Mutating a minibinder against a YdeI or OmpD-associated bacteriocin-protection protein

The target was a bacteriocin-protection protein, YdeI or OmpD-associated, from an unclassified member of the Hyphomicrobiales.

Target sequence, possibly a single domain: MTPDVVGALRTFVKNPYLDTYKEMPEHELTAWRDVFEQSIALRPSREKVLRLRAINRTLRSIEGTRMSRAA

Starting minibinder: LKKEFKKIQKIIFSPKNYETTKEMFFLVMNFKDTPKTKKRLKKLIKKLKKSLKTKKNRKIFLLWFKVRMKENAPDAKKGLKEFVKLYKEVIA

A model of the two together, with the target as the first chain:
Amino acid sequence: MTPDVVGALRTFVKNPYLDTYKEMPEHELTAWRDVFEQSIALRPSREKVLRLRAINRTLRSIEGTRMSRAA
Amino acid sequence: LKKEFKKIQKIIFSPKNYETTKEMFFLVMNFKDTPKTKKRLKKLIKKLKKSLKTKKNRKIFLLWFKVRMKENAPDAKKGLKEFVKLYKEVIA
């Protein structure tokens, strides 16, 4: 596998939460982002980190779509 | 039900309620079984009760909250169970 394919597979296979947040409204996503950041600071876990990554990726996707439409 | 969930989401994530809702999630997700935590949760529930206004909205909120906590914090079973108890006490 090439490095780009390995990177894509690693993201997909290692983060089961990537689709969990796709239908969640942006203002709820930001709320959950803040909650997971605080909860990780209190007591870290891999699940919390993976969920936060998925939330942030979803937020970046929303921003990217907005920027494409504005152009 | 989805339409009613969207209505509830607009209420609880509004600028007025945003911080209350976040703290509620945090306390349930990281539940410590103390009188101080329970008192704080009751206070937060009382704040949301005013914004939810109707008996219907208050019932739908509890259903929504259970769904979201099971999705985002499945390990927080004790916190969710206690939240449901406290919510029913305050809303009753």
């Amino acid at each position: 596998m090439t490095p780009d394919v390995v990177g894509a597979l690693r993201t997909f296979v290692k983060n089961p939460y990537l689709d969990t947040y796709k239908e969640m409204p942006e203002h709820e996503l930001t709320a959950w982002r803040d909650v997971f950041e605080q909860s990780i600071a209190l007591r870290p876990s891999r699940e919390k980190v993976l969920r936060l990554r998925a939330i942030n990726r979803t937020l970046r996707s929303i921003e990217g779509t907005r920027m494409s439409r504005a152009a | 039900l989805k339409k009613e969930f969207k209505k509830i989401q607009k209420i609880i994530f509004s600028p007025k309620n945003y911080e209350t809702t976040k703290e509620m999630f945090f306390l349930v997700m990281n539940f410590k079984d103390t009188p101080k935590t329970k008192k704080r949760l009751k206070k937060l529930i009382k704040k949301l009760k005013k914004s939810l206004k109707t008996k219907k909205n208050r019932k739908i909120f509890l259903l929504w909250f259970k769904v979201r906590m099971k999705e985002n914090a499945p390990d927080a079973k004790k916190g969710l169970k206690e939240f449901v108890k406290l919510y029913k006490e305050v809303i009753a």

All structures and binding outcomes here were computed, and none was measured in an experiment.

Trial 1 made N30F+N72D in the starting design, the first incumbent. With both mutations present, predicted affinity was far lower. The binder's loop residue Asn30 had hydrogen-bonded to target Ser39 and touched Leu42, while Asn72, in helix 4, had hydrogen-bonded to target Tyr21 and nestled among Tyr21, Trp32 and Phe36. Burying a charge among those rings could be costly, but the variant could not be placed reliably on the target, and neither mutation could be blamed alone. The incumbent stayed.

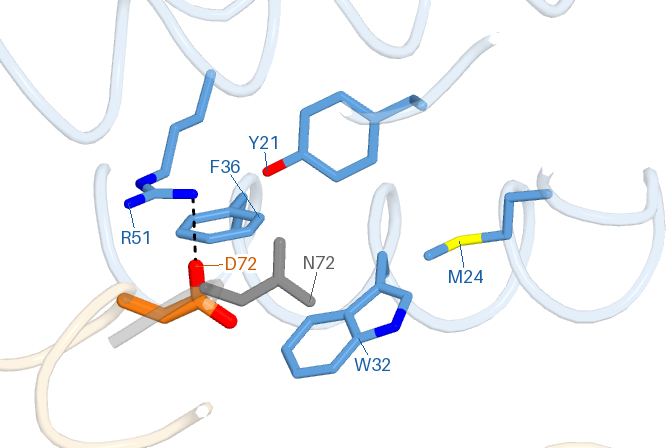
N72D, with the old side chain in gray, the new one in orange, and target residues including Tyr21, Trp32 and Phe36 in blue. In every panel, a dashed line is a polar contact in that particular model; a bond that most other predictions lack is treated as absent in the text.

Trial 2 made N72I. According to the prediction, this variant bound far worse than the incumbent. Isoleucine kept the aromatic contacts and added target Met24 and a backbone hydrogen bond to Arg51, but lost the bond to Tyr21. Elsewhere, binder Met29 left target Trp32, and binder Trp64 left target Glu28. A side chain branched so near the backbone may have fitted this helical site poorly. It was discarded.

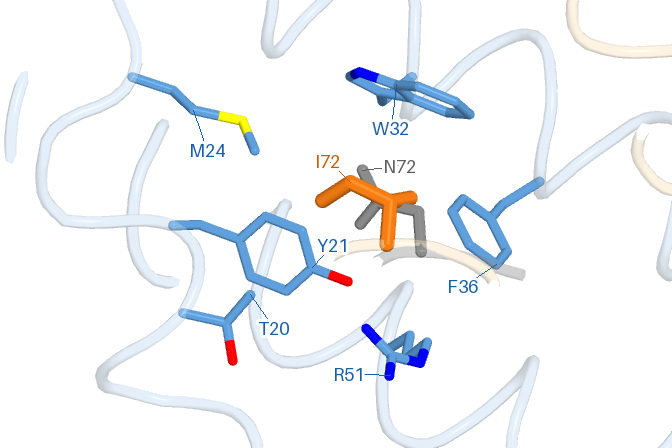
N72I beside target Tyr21, Met24, Trp32, Phe36 and Arg51.

Trial 3, F25H, left a weaker predicted binder. Phe25, in the binder's helix 2, had rested on target Trp32 and Val35; histidine reached only Trp32. Binder Met29 also shifted from those two residues toward target Ser39 and Lys48, and binder Asn72 lost target Phe36. This disturbance of neighboring packing may have caused the decline, and Phe25 stayed.

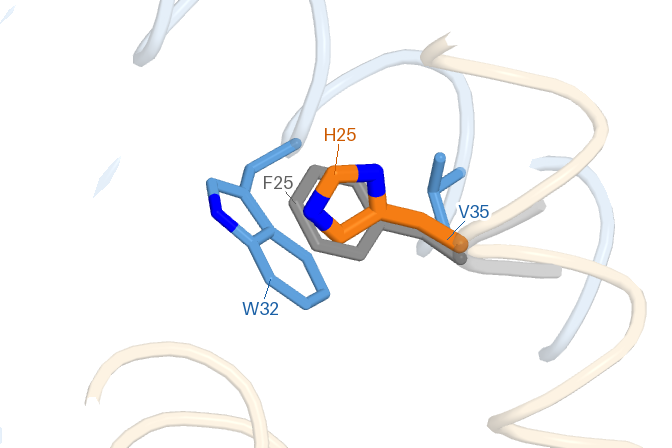
F25H beside target Trp32 and Val35.

In trial 4, the M29T variant was predicted to engage the target about as strongly as the incumbent did. Met29, in helix 2, had spanned target Trp32, Val35 and Phe36, whereas the shorter threonine touched only Val35. Methionine's long reach was apparently dispensable, but with no gain the mutation was not kept.

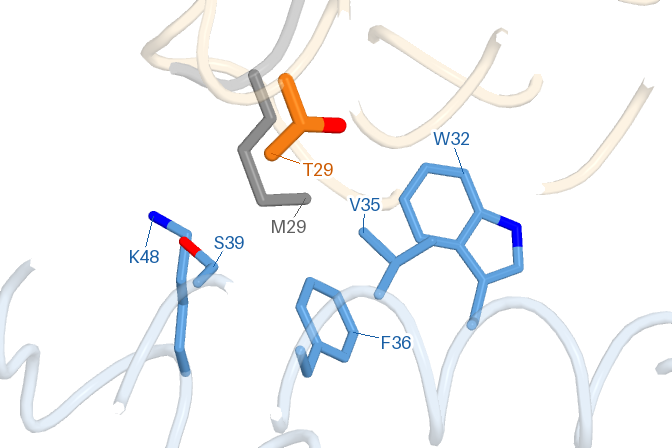
M29T near target Trp32, Val35 and Phe36.

Trial 5, N72L, likely made the binder neither tighter nor looser in the model. Leucine lost the hydrogen bond to target Tyr21, kept the aromatic packing and gained a backbone bond to Arg51, while binder Pro74 came against that arginine. The Tyr21 bond was therefore not essential, and its loss alone could not explain the isoleucine result; shape seemed to matter. Asn72 remained.

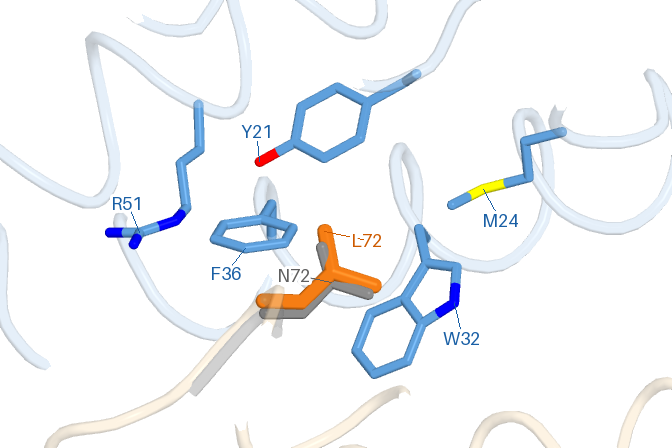
N72L among target Tyr21, Trp32, Phe36 and Arg51.

Trial 6 made K22R+M29F. Once these were in the sequence, predicted affinity fell sharply. Lys22, in the binder's helix 2, had lain along target Ala31 and Val35 and formed a salt bridge with Asp34; arginine merely touched Asp34. Phe29 kept target Phe36 but traded Trp32 and Val35 for Ser39 and Lys48. Hydrogen bonds from binder Gln9 to target Glu28 and binder Tyr18 to target Thr30 also vanished, suggesting a widely unsettled fit. The pair was dropped.

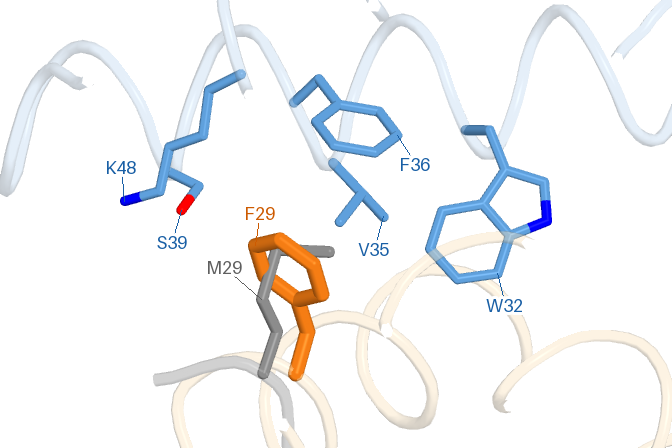
M29F near target Trp32, Val35, Phe36, Ser39 and Lys48.

Trial 7 made K22E+E71Y, and the prediction was for worse binding than the incumbent's. Glu22 replaced the salt bridge with a like charge beside target Asp34. In helix 4, Tyr71 kept the backbone bond that Glu71 had made to target Arg51, and added packing on Thr20 and Met24 and a hydrogen bond to the Thr20 backbone. Repulsion plausibly outweighed these gains, though the mutations were not separated. Neither was kept.

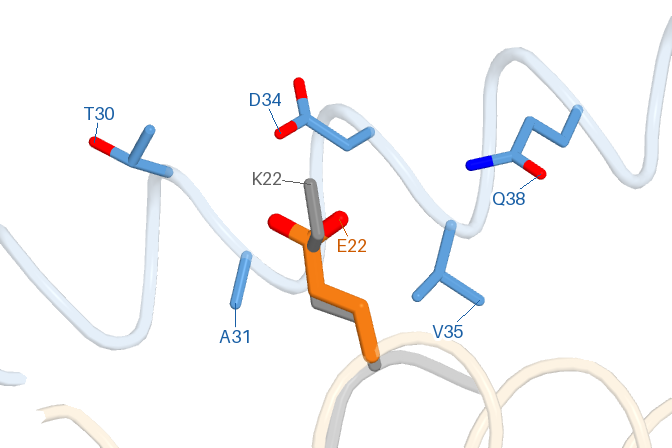
K22E near target Ala31, Asp34 and Val35.

Trial 8, K22R alone, gave a weaker predicted binder. Arginine touched target Asp34 and hydrogen-bonded to Gln38, but lost lysine's salt bridge and its packing on Ala31 and Val35. Positive charge alone was evidently insufficient, so Lys22 stayed. The drop was smaller than in trial 6, implying that M29F had added harm there.

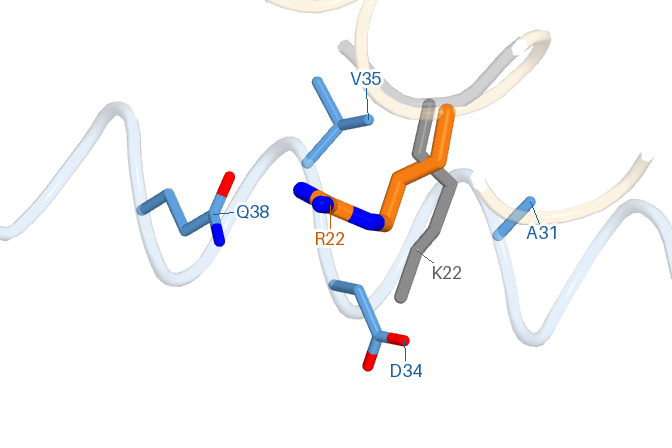
K22R near target Ala31, Asp34, Val35 and Gln38.

In trial 9, the F25E variant engaged the target about as strongly as the incumbent, by prediction. Like histidine, glutamate kept target Trp32 and lost Val35, but it left the other contacts intact. Position 25 apparently needed no aromatic ring, and sparing its neighbors may have mattered more. The incumbent was unchanged.

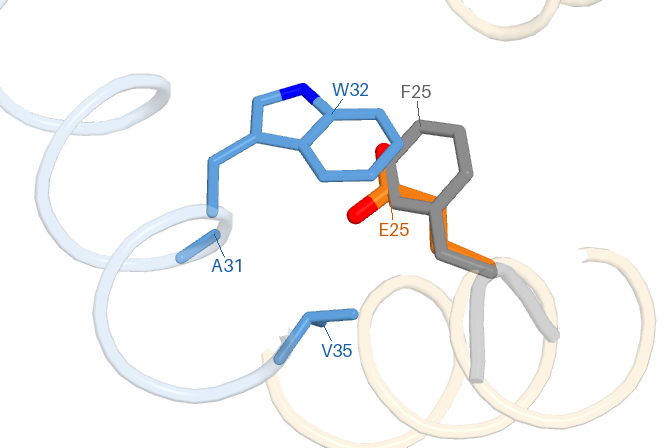
F25E near target Ala31, Trp32 and Val35.

Trial 10, Y18H+F26Q, likely made a looser binder according to the model. Both sites lay in helix 2. Tyr18 had hydrogen-bonded to target Thr30 and the Ala31 backbone; histidine bonded to the His27 backbone instead, still touching Ala31. Phe26 had covered target Gln38, Ser39 and Leu42; glutamine touched Val35 and bonded to Gln38, giving up the other two. Either polar replacement might have cost useful packing, and both were discarded.

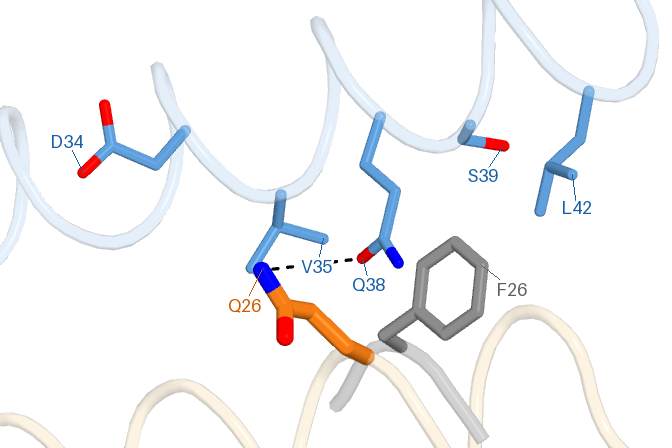
F26Q near target Val35, Gln38, Ser39 and Leu42.

Trial 11 made F25W+N72E, and with these in place, affinity was predicted to be lower. Tryptophan extended the contacts of position 25 to target Glu28 and Ala31, while binder Trp64 lost Glu28. Glu72 kept the bond to target Tyr21 and gained a salt bridge and a backbone bond to Arg51, but lost Phe36. Crowding or a partly buried charge could have offset the new contacts. The incumbent stood.

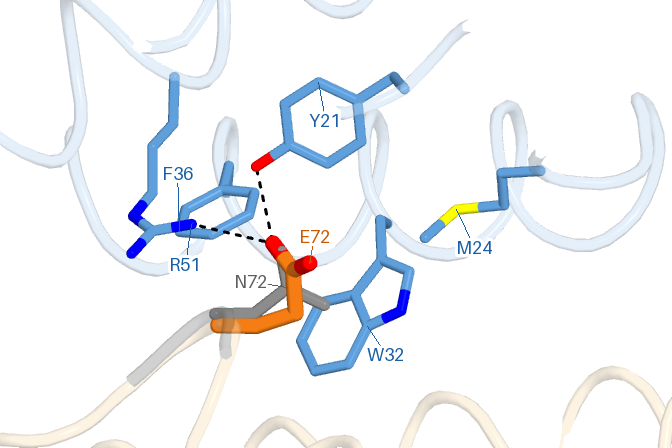
N72E beside target Tyr21, Trp32, Phe36 and Arg51.

Trial 12 made F26M, which was predicted to bind worse than the incumbent. Like glutamine, methionine touched target Val35 and Gln38 and abandoned Ser39 and Leu42. Hydrophobic character alone seemed insufficient without coverage of that end of the patch. Phe26 stayed.

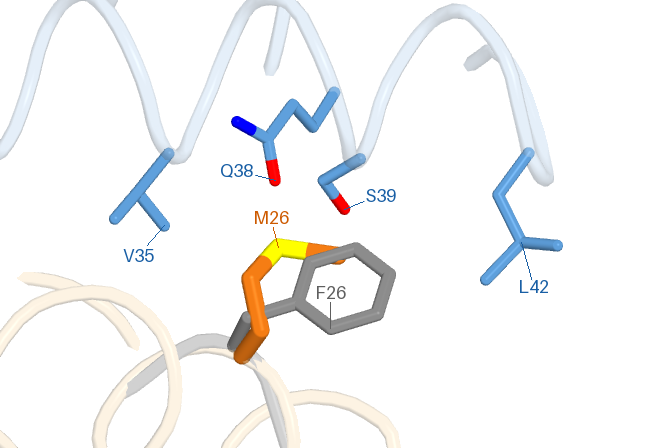
F26M near target Val35, Gln38, Ser39 and Leu42.

Trial 13, F25L, left a stronger predicted binder. Leucine kept target Trp32, lost Val35 in this comparison and gained nothing, so the contacts did not explain the improvement. A smaller, helix-friendly hydrophobic side chain may simply have fitted more easily. This variant became the incumbent.

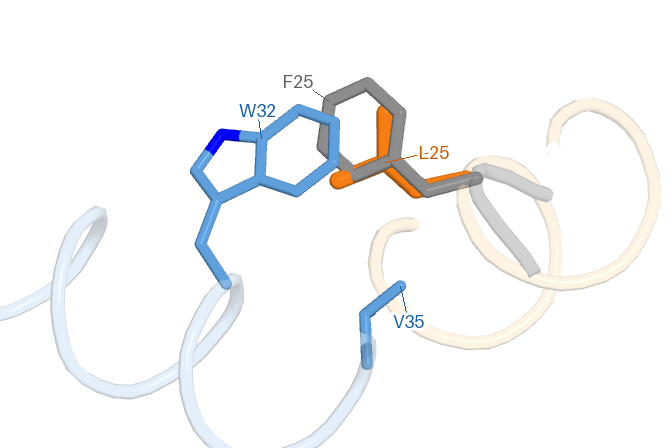
F25L beside target Trp32 and Val35.

In trial 14, the Y18F+E71L variant was predicted to engage the target more strongly than the new incumbent. Phe18 gave up tyrosine's hydrogen bonds and lay against target Thr30 and Ala31. Leu71 kept the backbone bond to target Arg51 and added packing on Thr20, and binder Asp75 no longer sat near the like-charged target Glu47. Better nonpolar packing and less repulsion were plausible causes, but neither mutation was tested alone. Both were carried forward with F25L.

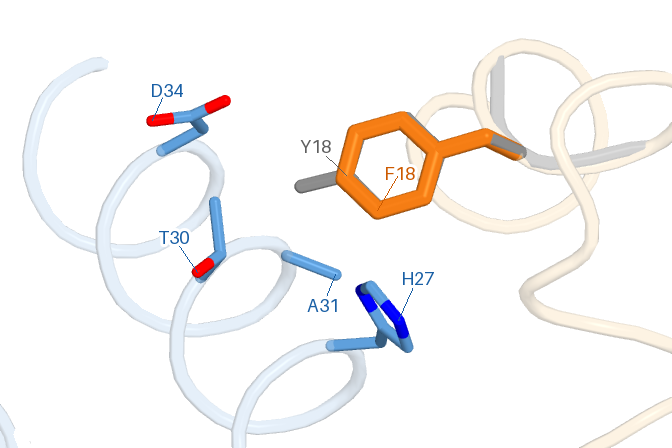
Y18F near target His27, Thr30, Ala31 and Asp34.

Trial 15, F26L, likely left predicted binding neither tighter nor looser. In this incumbent, Phe26 touched target Gln38 and Ser39; leucine kept both and added Val35. Holding Ser39, which methionine and glutamine had lost, may explain why it was tolerated. It was not adopted.

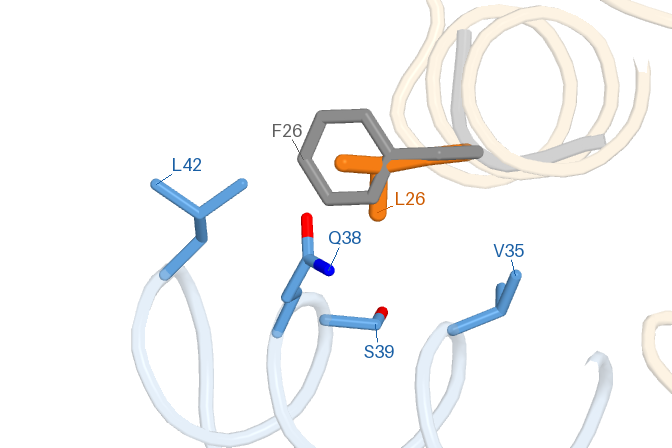
F26L near target Val35, Gln38, Ser39 and Leu42.

Trial 16 made L25M, after which predicted affinity was essentially unchanged. Leu25 now touched both target Trp32 and Val35, and methionine added Ala31 without apparent benefit. Either nonaromatic hydrophobic side chain seemed to suit the site, and leucine stayed.

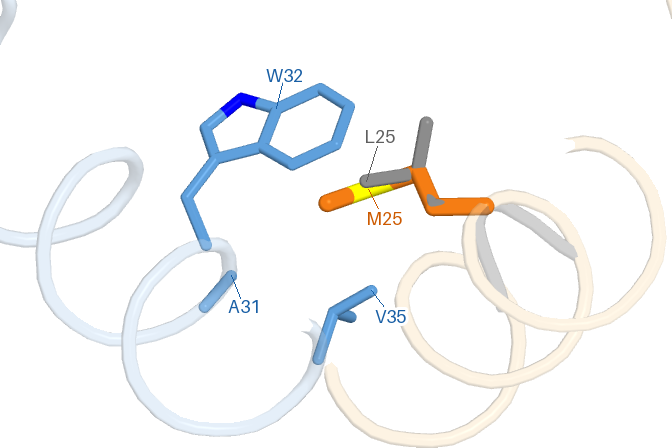
L25M beside target Ala31, Trp32 and Val35.

Trial 17 made L63A. According to the prediction, it bound about as well as the incumbent. Neither side chain at this helix 4 position made lasting contact with the target, consistent with the lack of effect. Leu63 was retained.

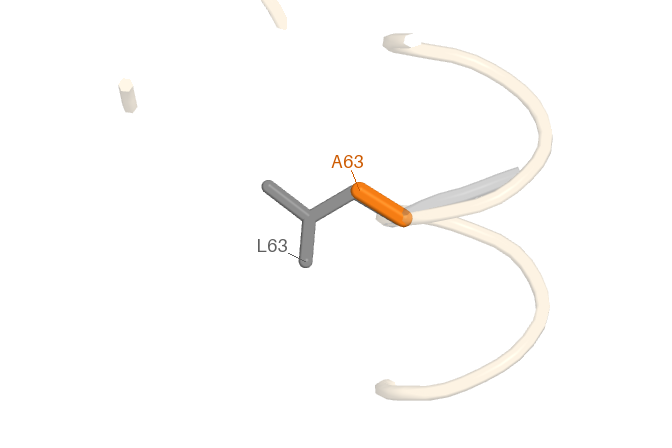
L63A, with no target residue close enough to be drawn.

Trial 18, K22N+N72L, left a weaker predicted binder. Asn22 kept target Ala31 and Val35 but lost Asp34, and Leu72 kept its aromatic packing without the bond to target Tyr21. Binder Met29 again slid from target Trp32 and Val35 toward Ser39 and Lys48. Since N72L had been neutral earlier, the lost salt bridge was the likelier cause, although the background had since changed. The pair was rejected.

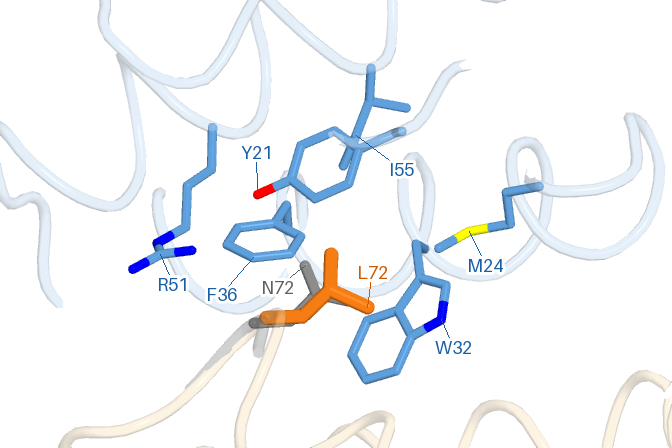
N72L among target Tyr21, Trp32 and Phe36.

The best design overall was the incumbent from trial 14, carrying Y18F+F25L+E71L. It was predicted to bind far better than the starting design, with a confidently modelled interface.

Final sequence: LKKEFKKIQKIIFSPKNFETTKEMLFLVMNFKDTPKTKKRLKKLIKKLKKSLKTKKNRKIFLLWFKVRMKLNAPDAKKGLKEFVKLYKEVIA

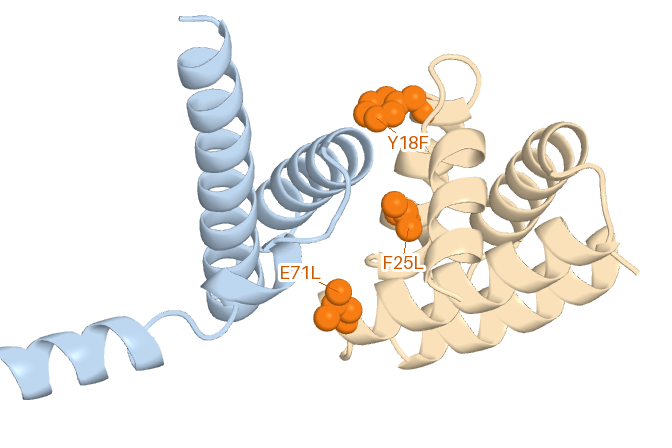
The final complex, with the target in pale blue, the binder in pale orange and the side chains changed from the start as orange spheres.

For this target, the predictions favored binder helices 2 and 4 covering the surface around target Tyr21, Trp32, Val35 and Phe36. They favored lysine at binder position 22, paired with target Asp34; leucine or methionine at 25, against Trp32; and phenylalanine or leucine at 26, reaching Ser39. Position 29 accepted methionine or threonine, and 72 accepted asparagine or leucine among the target's aromatic rings. Phenylalanine at 18 and leucine at 71 were favored as a pair, against target Thr30, Ala31 and Thr20. Binder Gln9, Phe13, Trp64 and Arg68 around target Glu28, the salt bridge from binder Lys2 to target Glu23, and binder Asn30 at target Ser39 completed the interface, but their individual worth was untested.

The predictions argued against replacing Lys22, even with arginine, and against histidine at 25, methionine at 26 and isoleucine at 72. Phenylalanine at 29, tryptophan at 25 and acidic residues at 72 were suspect, though seen only in pairs. Throughout, side chains that fitted without displacing their neighbors tended to be favored, and extra contacts alone did not ensure better predicted binding.